# Side-chain replacements in a minibinder against a DUF86 domain-containing protein

The target is a DUF86 domain-containing protein.

Target sequence: MFNEVYQYSLETILEHIKVCNKRFSEIKEPSDFIATEYGHILLDAIVTRLQAVGENLKNIFRKHTILEEKYPEIEWNKIIRFRDFISHHYEMLDYEIVFEIGKNHLPKLQTVIEEELKRCSNV

Starting binder sequence: MSAEDFLDGLEFMVEILYEGGKFSRKAADSLFKKLKKAREKEDELTQDDINELKKAFLETQEKERKQ

Predicted starting complex, target first:
């Protein structure tokens, strides 16, 4: 089911990224995550959505090689393995790493997902 | 989770912190060297080796935060 399931998974990933970005917009520097109880709540919410992104990507990659072939600039295997890593070693994922992912990695991923969704929308 | 998956995930975290300026080049290179040695052990890599790598990463992160 190339078009329906694949497209739905991409839409789901994009929604999680958008929620991450909305939560992240209130964070100016890494320490904001731990300065208040609200910051900790934002951190937990972002981590939950990042895990969902990784899981959905893993499910796509079980059936499809399109993202790897069209967007080799993204290190897809590292993202999937990282998701598996944090599910077993959650204590090593801290606020500085989450900040860097949100600032420097999510925007690149979002661009690629949006481009692929435009292609799937019968362009 | 396999030992190889652990090593790949740890390497990715070192890369993220280096790219973000949280790890100095020296700190990152020290951890990359430890990771390379661990990969060379292959089937001889033990849980104690994994625990020492985890400890080294956490200690490096704490040290870099003080700077």
């Amino acid at each position: 089911m190339f078009n329906e399931v694949y497209q739905y998974s991409l839409e789901t990933i994009l929604e999680h990224i958008k929620v991450c970005n909305k939560r992240f917009s209130e964070i100016k520097e890494p320490s904001d995550f731990i300065a208040t109880e609200y910051g900790h709540i934002l951190l937990d919410a972002i981590v939950t959505r990042l895990q969902a992104v990784g899981e959905n990507l893993k499910n796509i990659f079980r059936k499809h090689t399109i993202l790897e072939e069209k967007y080799p600039e993204i290190e897809w295997n590292k993202i999937i393995r990282f998701r598996d890593f944090i599910s077993h070693h959650y204590e090593m994922l801290d606020y500085e790493i989450v900040f860097e992912i949100g600032k420097n990695h999510l925007p690149k991923l979002q661009t690629v997902i949006e481009e692929e969704l435009k292609r799937c929308s019968n362009v | 989770m396999s030992a190889e998956d652990f090593l790949d995930g740890l390497e990715f975290m070192v890369e993220i912190l280096y790219e973000g300026g949280k790890f100095s080049r020296k700190a990152a290179d020290s951890l990359f060297k430890k990771l390379k040695k661990a990969r060379e052990k292959e089937d001889e890599l033990t849980q104690d080796d994994i625990n020492e790598l985890k400890k080294a990463f956490l200690e490096t992160q704490e040290k870099e935060r003080k700077q």

All structures and effects on binding described here are computational predictions, not measurements.

## Variant 1

The predicted effect of p.Phe32Leu/p.Lys54Glu on binding is negative. In binder helix 3, Lys54 forms a salt bridge with target Glu91. Glutamate still touches target Met92 but puts two negative charges together, a likely source of repulsion. Position 32, in helix 2, makes no lasting target contact with either side chain. The starting design remains the incumbent, the best design so far.

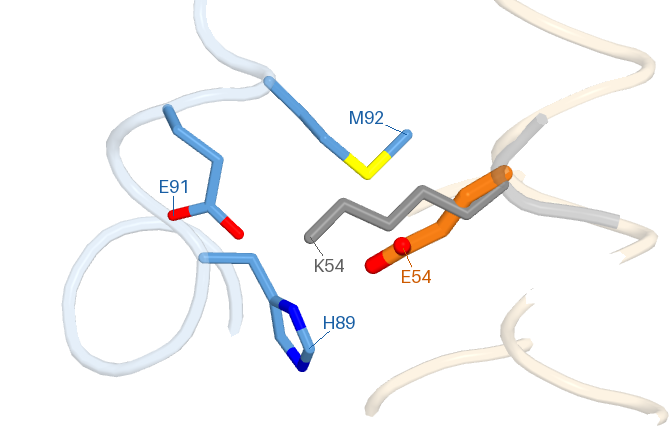
Replacement p.Lys54Glu, with the old side chain gray, the new one orange, and target His89, Glu91 and Met92 blue. In every panel, a dashed line is a polar contact in that particular model; only those that persist from model to model count as bonds in the text.

## Variant 2

Once p.Phe57Tyr/p.Arg65Val is in the sequence, affinity is expected to be lower. In the incumbent's helix 3, Phe57 rests on target Met92, and Arg65 pairs with target Asp94 and Glu96. Valine cannot form these salt bridges, but the variant has no reliably modelled placement, so the cause is uncertain.

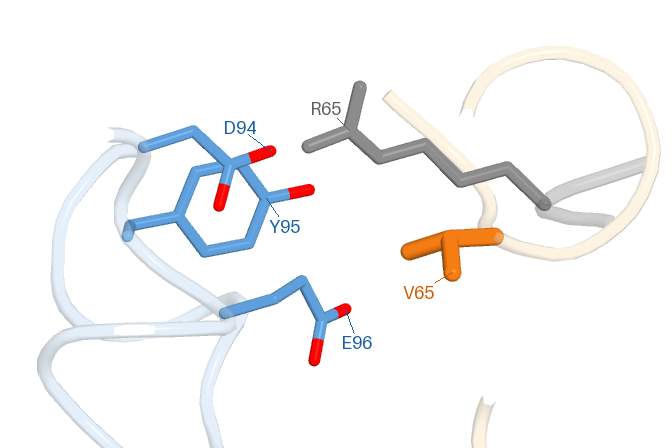
Replacement p.Arg65Val beside target Asp94, Tyr95 and Glu96.

## Variant 3

With p.Leu10Met/p.Arg65Ala, binding is expected to decrease relative to the incumbent. Met10, in helix 1, reaches target Phe85 and Met92, which leucine only grazes. Alanine, however, gives up all of Arg65's contacts, a loss that probably outweighs the added packing.

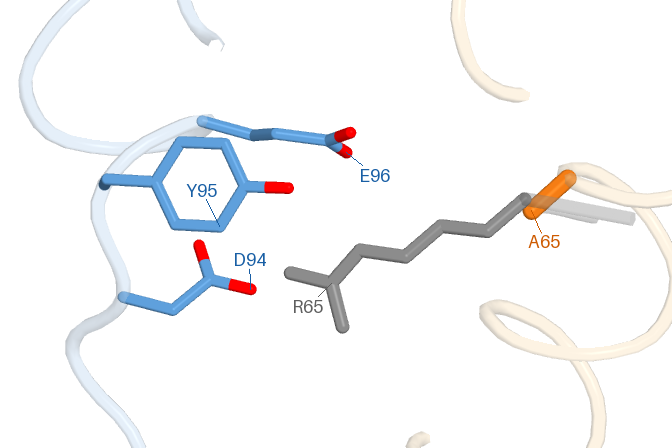
Replacement p.Arg65Ala beside target Asp94, Tyr95 and Glu96.

## Variant 4

Following p.Phe12Val/p.Lys22Arg, predicted binding is enhanced. The binder's loop residue Lys22 hardly meets the target, whereas arginine lies against target Pro30 and forms a salt bridge with Glu100, an acid well suited to its broad guanidinium group. In helix 1, the smaller Val12 retains contact with target Lys78 and Phe82. Either replacement may contribute, and both enter the incumbent.

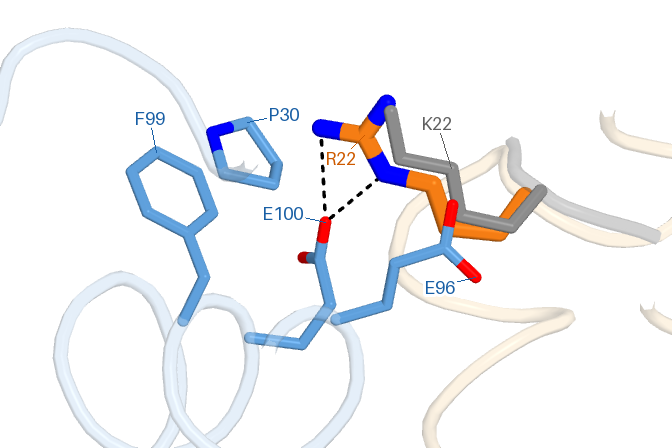
Replacement p.Lys22Arg near target Pro30, Glu96 and Glu100.

## Variant 5

Taken as a pair, p.Gly20Met/p.Arg22Leu appears to disfavor binding in the model. Met20, in helix 1, reaches target Glu100 and His105, and Leu22 meets target Ile97. These gains apparently fail to offset the lost salt bridge to Glu100 and the reduced packing of binder Val12, Met13 and Ile16.

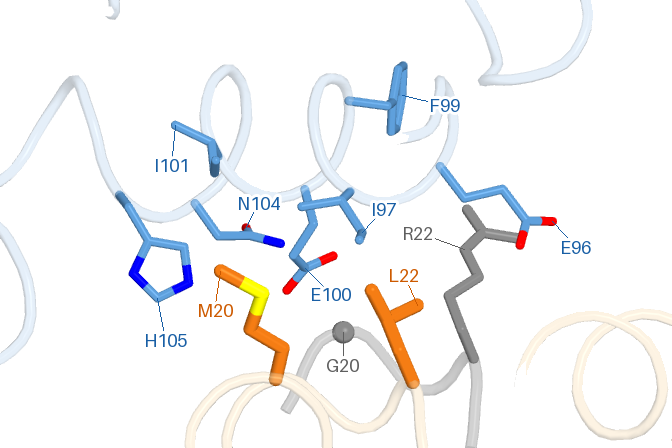
Replacements p.Gly20Met/p.Arg22Leu near target Ile97, Glu100 and His105.

## Variant 6

The computed effect of p.Met1Ile/p.Gly20Lys on binding is strongly negative. The incumbent's N-terminal Met1 lies against target Phe85, His88 and His89, while Gly20 skims target Glu100 and Asn104. Branching at position 1 or bulk at position 20 may fit poorly, but the modelled complex is too uncertain to tell.

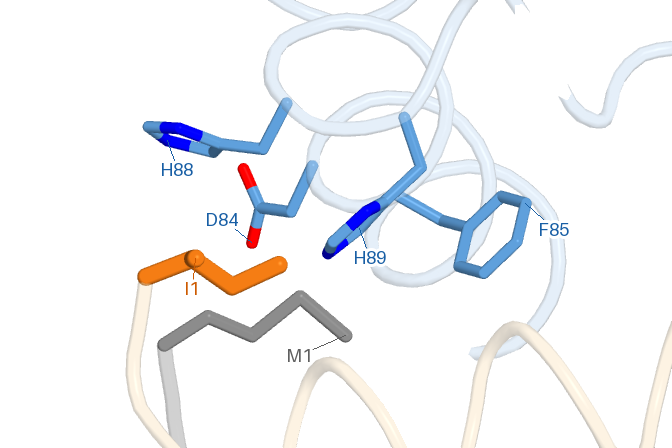
Replacement p.Met1Ile near target Phe85, His88 and His89.

## Variant 7

Once p.Gln61Lys/p.Arg65Leu is introduced, predicted affinity is much lower. Gln61, in helix 3, hydrogen-bonds to target Asp94 and Glu96; lysine instead engages Asp94 and the Met92 backbone. Leu65 still touches target Glu96 but loses arginine's salt bridges. New charge pairs from binder Lys61 and Arg22 seem a poor substitute for the original network.

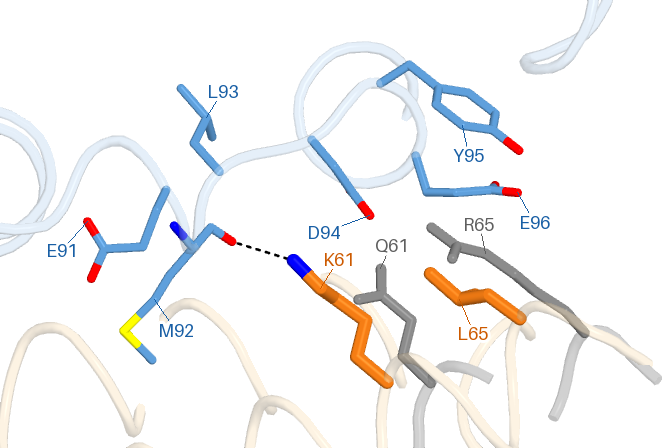
Replacements p.Gln61Lys/p.Arg65Leu near target Met92, Asp94 and Glu96.

## Variant 8

With p.Gly20Ala/p.Phe57Tyr, binding is expected to fall far below that of the incumbent. Ala20 gains contact with target Glu100, and Tyr57 stays on target Met92. Elsewhere, binder Ile16 and Leu17 lose target Phe82 and Glu96, respectively. These modest changes do not readily explain so large a drop.

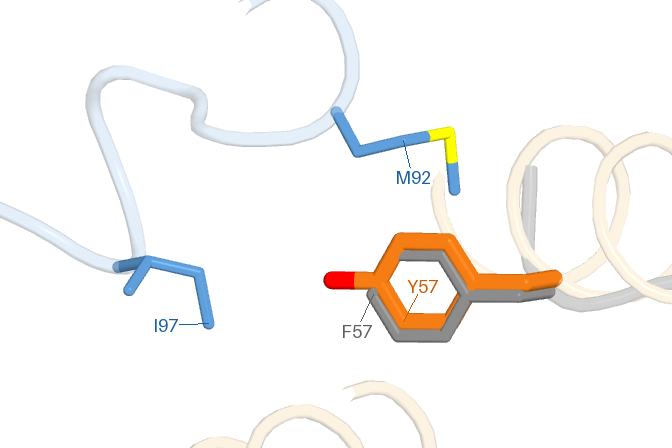
Replacement p.Phe57Tyr near target Met92 and Ile97.

## Variant 9

Following p.Lys54Met/p.Leu58Lys, modelled binding is enhanced. Met54 gives up the salt bridge to target Glu91 but touches His89 as well as Met92. One turn along helix 3, Lys58 also reaches target Met92, where leucine has no stable contact, and binder Leu10 gains target Phe85. Broader packing by long, flexible side chains plausibly repays the lost charge pair. Both replacements are carried forward.

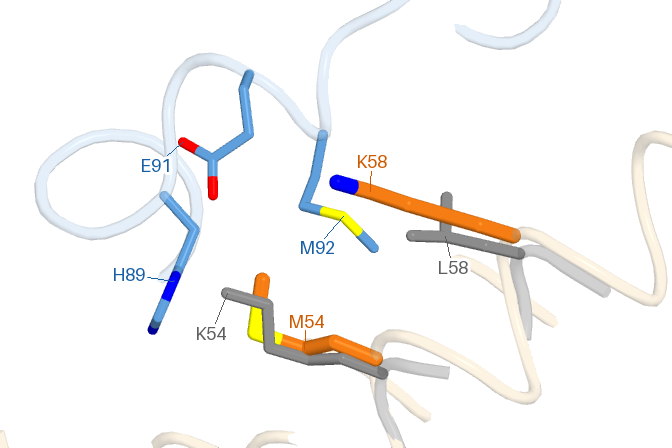
Replacements p.Lys54Met/p.Leu58Lys near target His89, Glu91 and Met92.

## Variant 10

Taken together, p.Lys33Asn/p.Lys66Ala appears neutral for predicted binding. Neither position 33 in helix 2 nor position 66 in helix 3 engages the target consistently, before or after replacement. The incumbent stands.

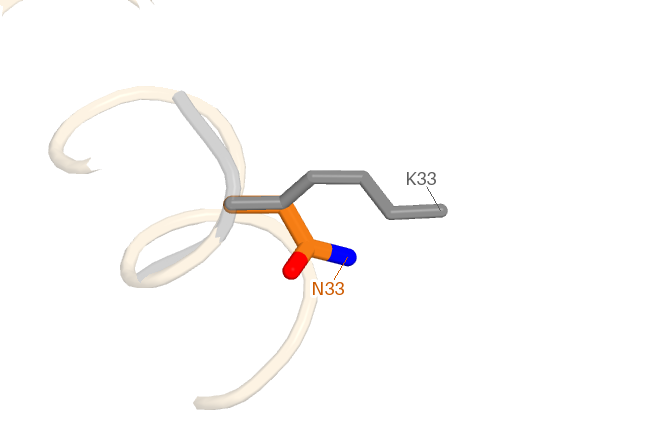
Replacement p.Lys33Asn, with no target residue close enough to draw.

## Variant 11

The predicted effect of p.Ile16Val/p.Met54Leu on binding is roughly neutral. In helix 1, Val16 loses target Phe82 but keeps Ile97 and Glu100. Leu54 loses target His89 but keeps Met92. These conservative hydrophobic exchanges seem tolerated, although neither is adopted.

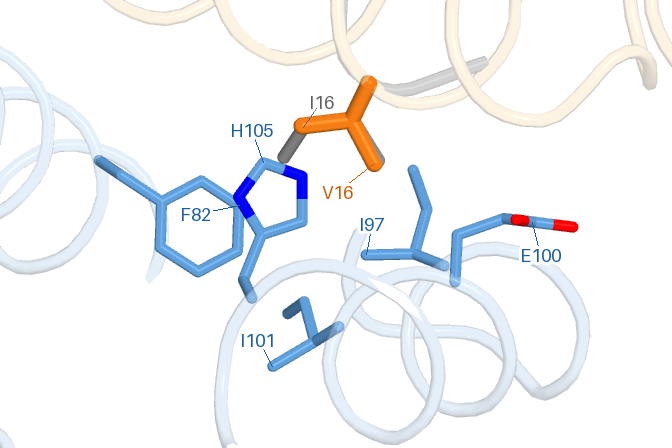
Replacement p.Ile16Val near target Phe82, Ile97 and Glu100.

## Variant 12

Once p.Gly9Ala/p.Arg65Leu is in the sequence, affinity is expected to be far lower. Gly9, in helix 1, lies close to target Arg81 and Phe85, where a methyl group might crowd the interface. Leucine also cannot reproduce Arg65's polar bonds to target Asp94, Tyr95 and Glu96. Both explanations are tentative because the binder cannot be placed reliably.

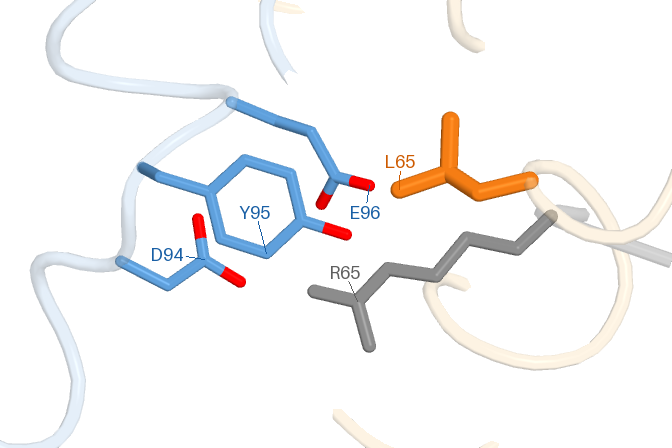
Replacement p.Arg65Leu beside target Asp94, Tyr95 and Glu96.

## Variant 13

With p.Val12Gln/p.Met13Val, binding is expected to decrease. The incumbent's Met13 extends from helix 1 into a hydrophobic target patch of Phe82, Phe85, Ile86, Met92 and Ile97; the shorter valine misses Phe82 and Ile86. Gln12 adds a hydrogen bond to the backbone of target Lys78, but binder Leu10, Met54 and Lys58 lose contacts. Looser packing is a plausible cause.

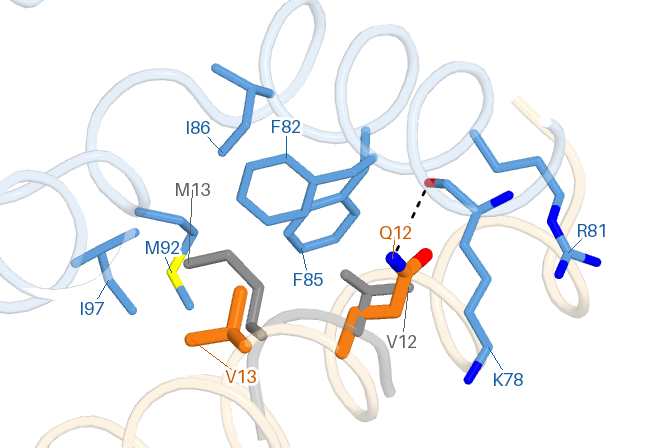
Replacements p.Val12Gln/p.Met13Val near target Lys78, Phe82, Phe85 and Ile86.

## Variant 14

Following p.Lys33Asn/p.Phe57Val, computed binding is enhanced. Val57 keeps contact with target Met92, and binder Lys58 gains a salt bridge to target Asp94. Binder Ile16 trades target Phe82 for His105, while Met13 loses target Phe85 and Ile86. Asn33 remains off the interface and is also part of neutral variant 10, so the smaller residue at 57 is the likelier cause, perhaps by letting its neighbors resettle. Both replacements join the incumbent.

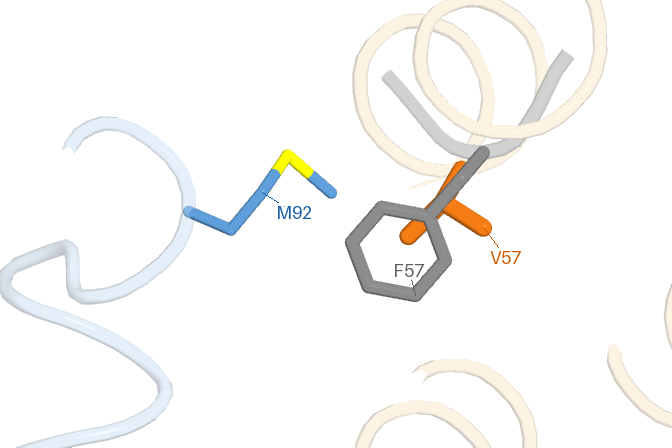
Replacement p.Phe57Val beside target Met92.

## Variant 15

Taken as a pair, p.Leu10Phe/p.Met13Lys is predicted to disfavor binding strongly. Phe10 loses leucine's contact with target Phe85. Lys13 bonds to target Asp94 and the Met92 backbone but leaves Phe82 and Ile97, and binder Met1 and Phe6 come away from target Phe85. A charge in this hydrophobic patch, the bulky ring, or both may displace helix 1.

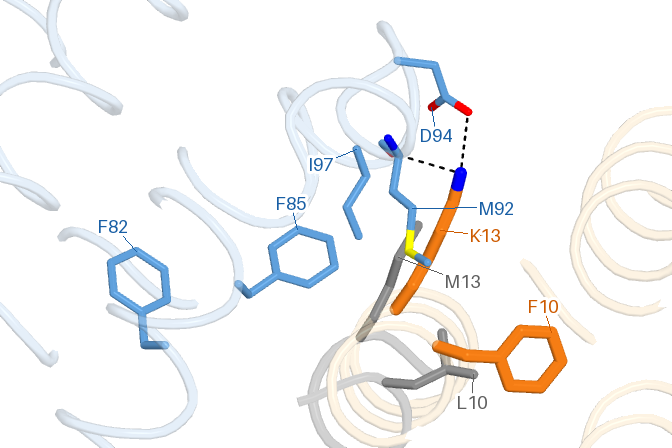
Replacements p.Leu10Phe/p.Met13Lys near target Phe82, Phe85, Met92 and Asp94.

## Variant 16

The modelled effect of p.Arg22Tyr/p.Arg65Lys on binding is strongly negative. Tyr22 touches target Pro30 and Glu96 but loses the salt bridge to Glu100. Lys65 keeps a hydrogen bond to target Tyr95 yet, despite its charge, no longer pairs with Glu96. Losing both ionic anchors probably accounts for the decline.

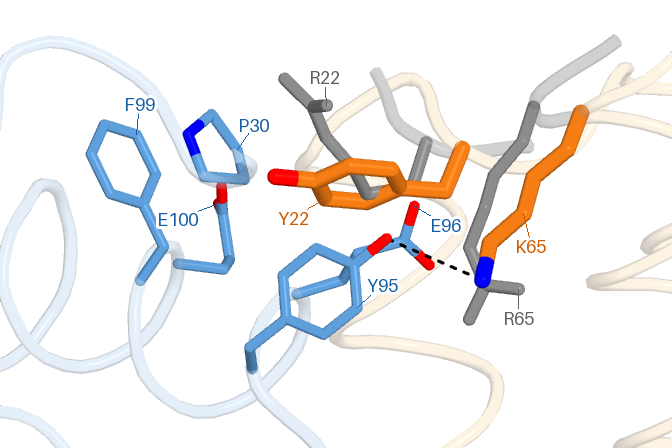
Replacements p.Arg22Tyr/p.Arg65Lys near target Pro30, Tyr95, Glu96 and Glu100.

## Variant 17

Once p.Val12Phe/p.Met54Lys restores two starting residues, predicted affinity is much lower. Phe12 adds contact with target Ile79, and Lys54 bonds to target His89 and Glu91. Meanwhile, binder Ile16 loses target Ile97, and Lys58 and Arg65 lose hydrogen bonds to the target's Glu91 backbone and Tyr95, respectively. The local gains may come at the expense of the overall fit.

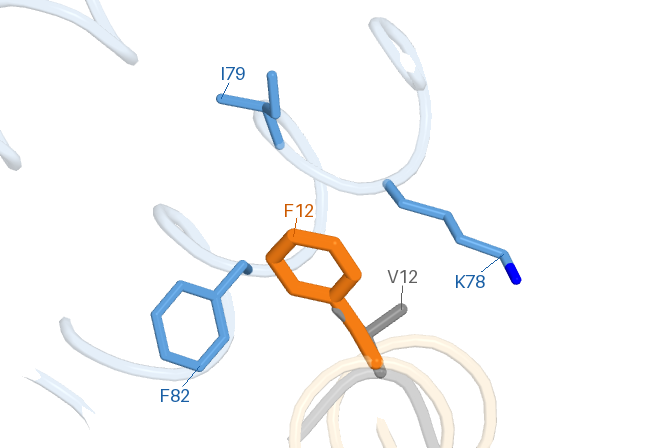
Replacement p.Val12Phe near target Lys78, Ile79 and Phe82.

## Variant 18

With p.Glu15Trp/p.Gln61Asn, binding is expected to decrease sharply. In helix 1, Trp15 lies against target Lys78 and His105 but forfeits glutamate's salt bridge to Lys78. The shorter Asn61 preserves hydrogen bonds to target Asp94 and Glu96. The lost charge pair and rearranged contacts at binder Ile16, Leu17 and Arg22 may both contribute.

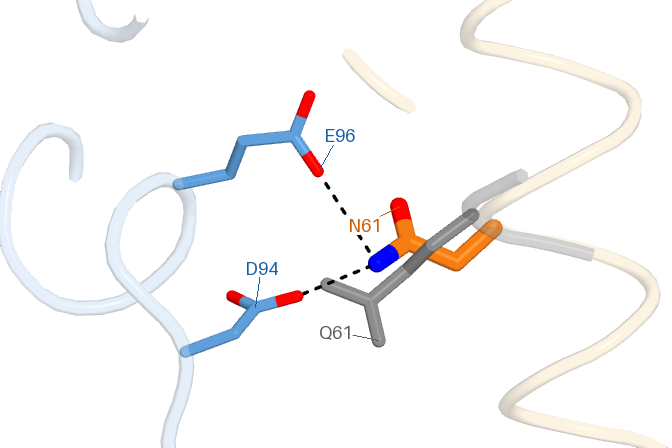
Replacement p.Gln61Asn near target Asp94 and Glu96.

## What the target wants from a binder

The best design is variant 14, which carries p.Phe12Val/p.Lys22Arg/p.Lys33Asn/p.Lys54Met/p.Phe57Val/p.Leu58Lys. Its interface is modelled with confidence, and its predicted binding is far better than that of the starting design.

Final binder sequence: MSAEDFLDGLEVMVEILYEGGRFSRKAADSLFNKLKKAREKEDELTQDDINELMKAVKETQEKERKQ

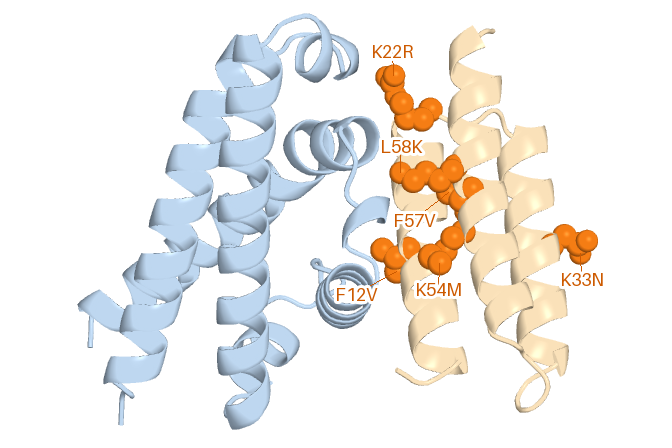
The final complex, with the target pale blue, the binder pale orange, and side chains that differ from the start as orange spheres.

The predictions favor a nonpolar binder face over target Phe82, Phe85, Met92 and Ile97. Met1, Phe6, Leu10, Met13, Ile16, Leu17 and Met54 supply it, along with compact valines at 12 and 57. Around this face, they favor complementary polar groups: binder Asp5 and Glu15 opposite target Arg81 and Lys78, Arg22 opposite target Glu100, and Lys58, Gln61 and Arg65 along target Asp94 and Glu96.

They disfavor variants that replace Arg65, Arg22 or Gly20, shorten Met13 or make it charged, put a charge at 54, or place tyrosine at 57. Because every replacement is tested alongside another, these preferences for individual positions remain inferences.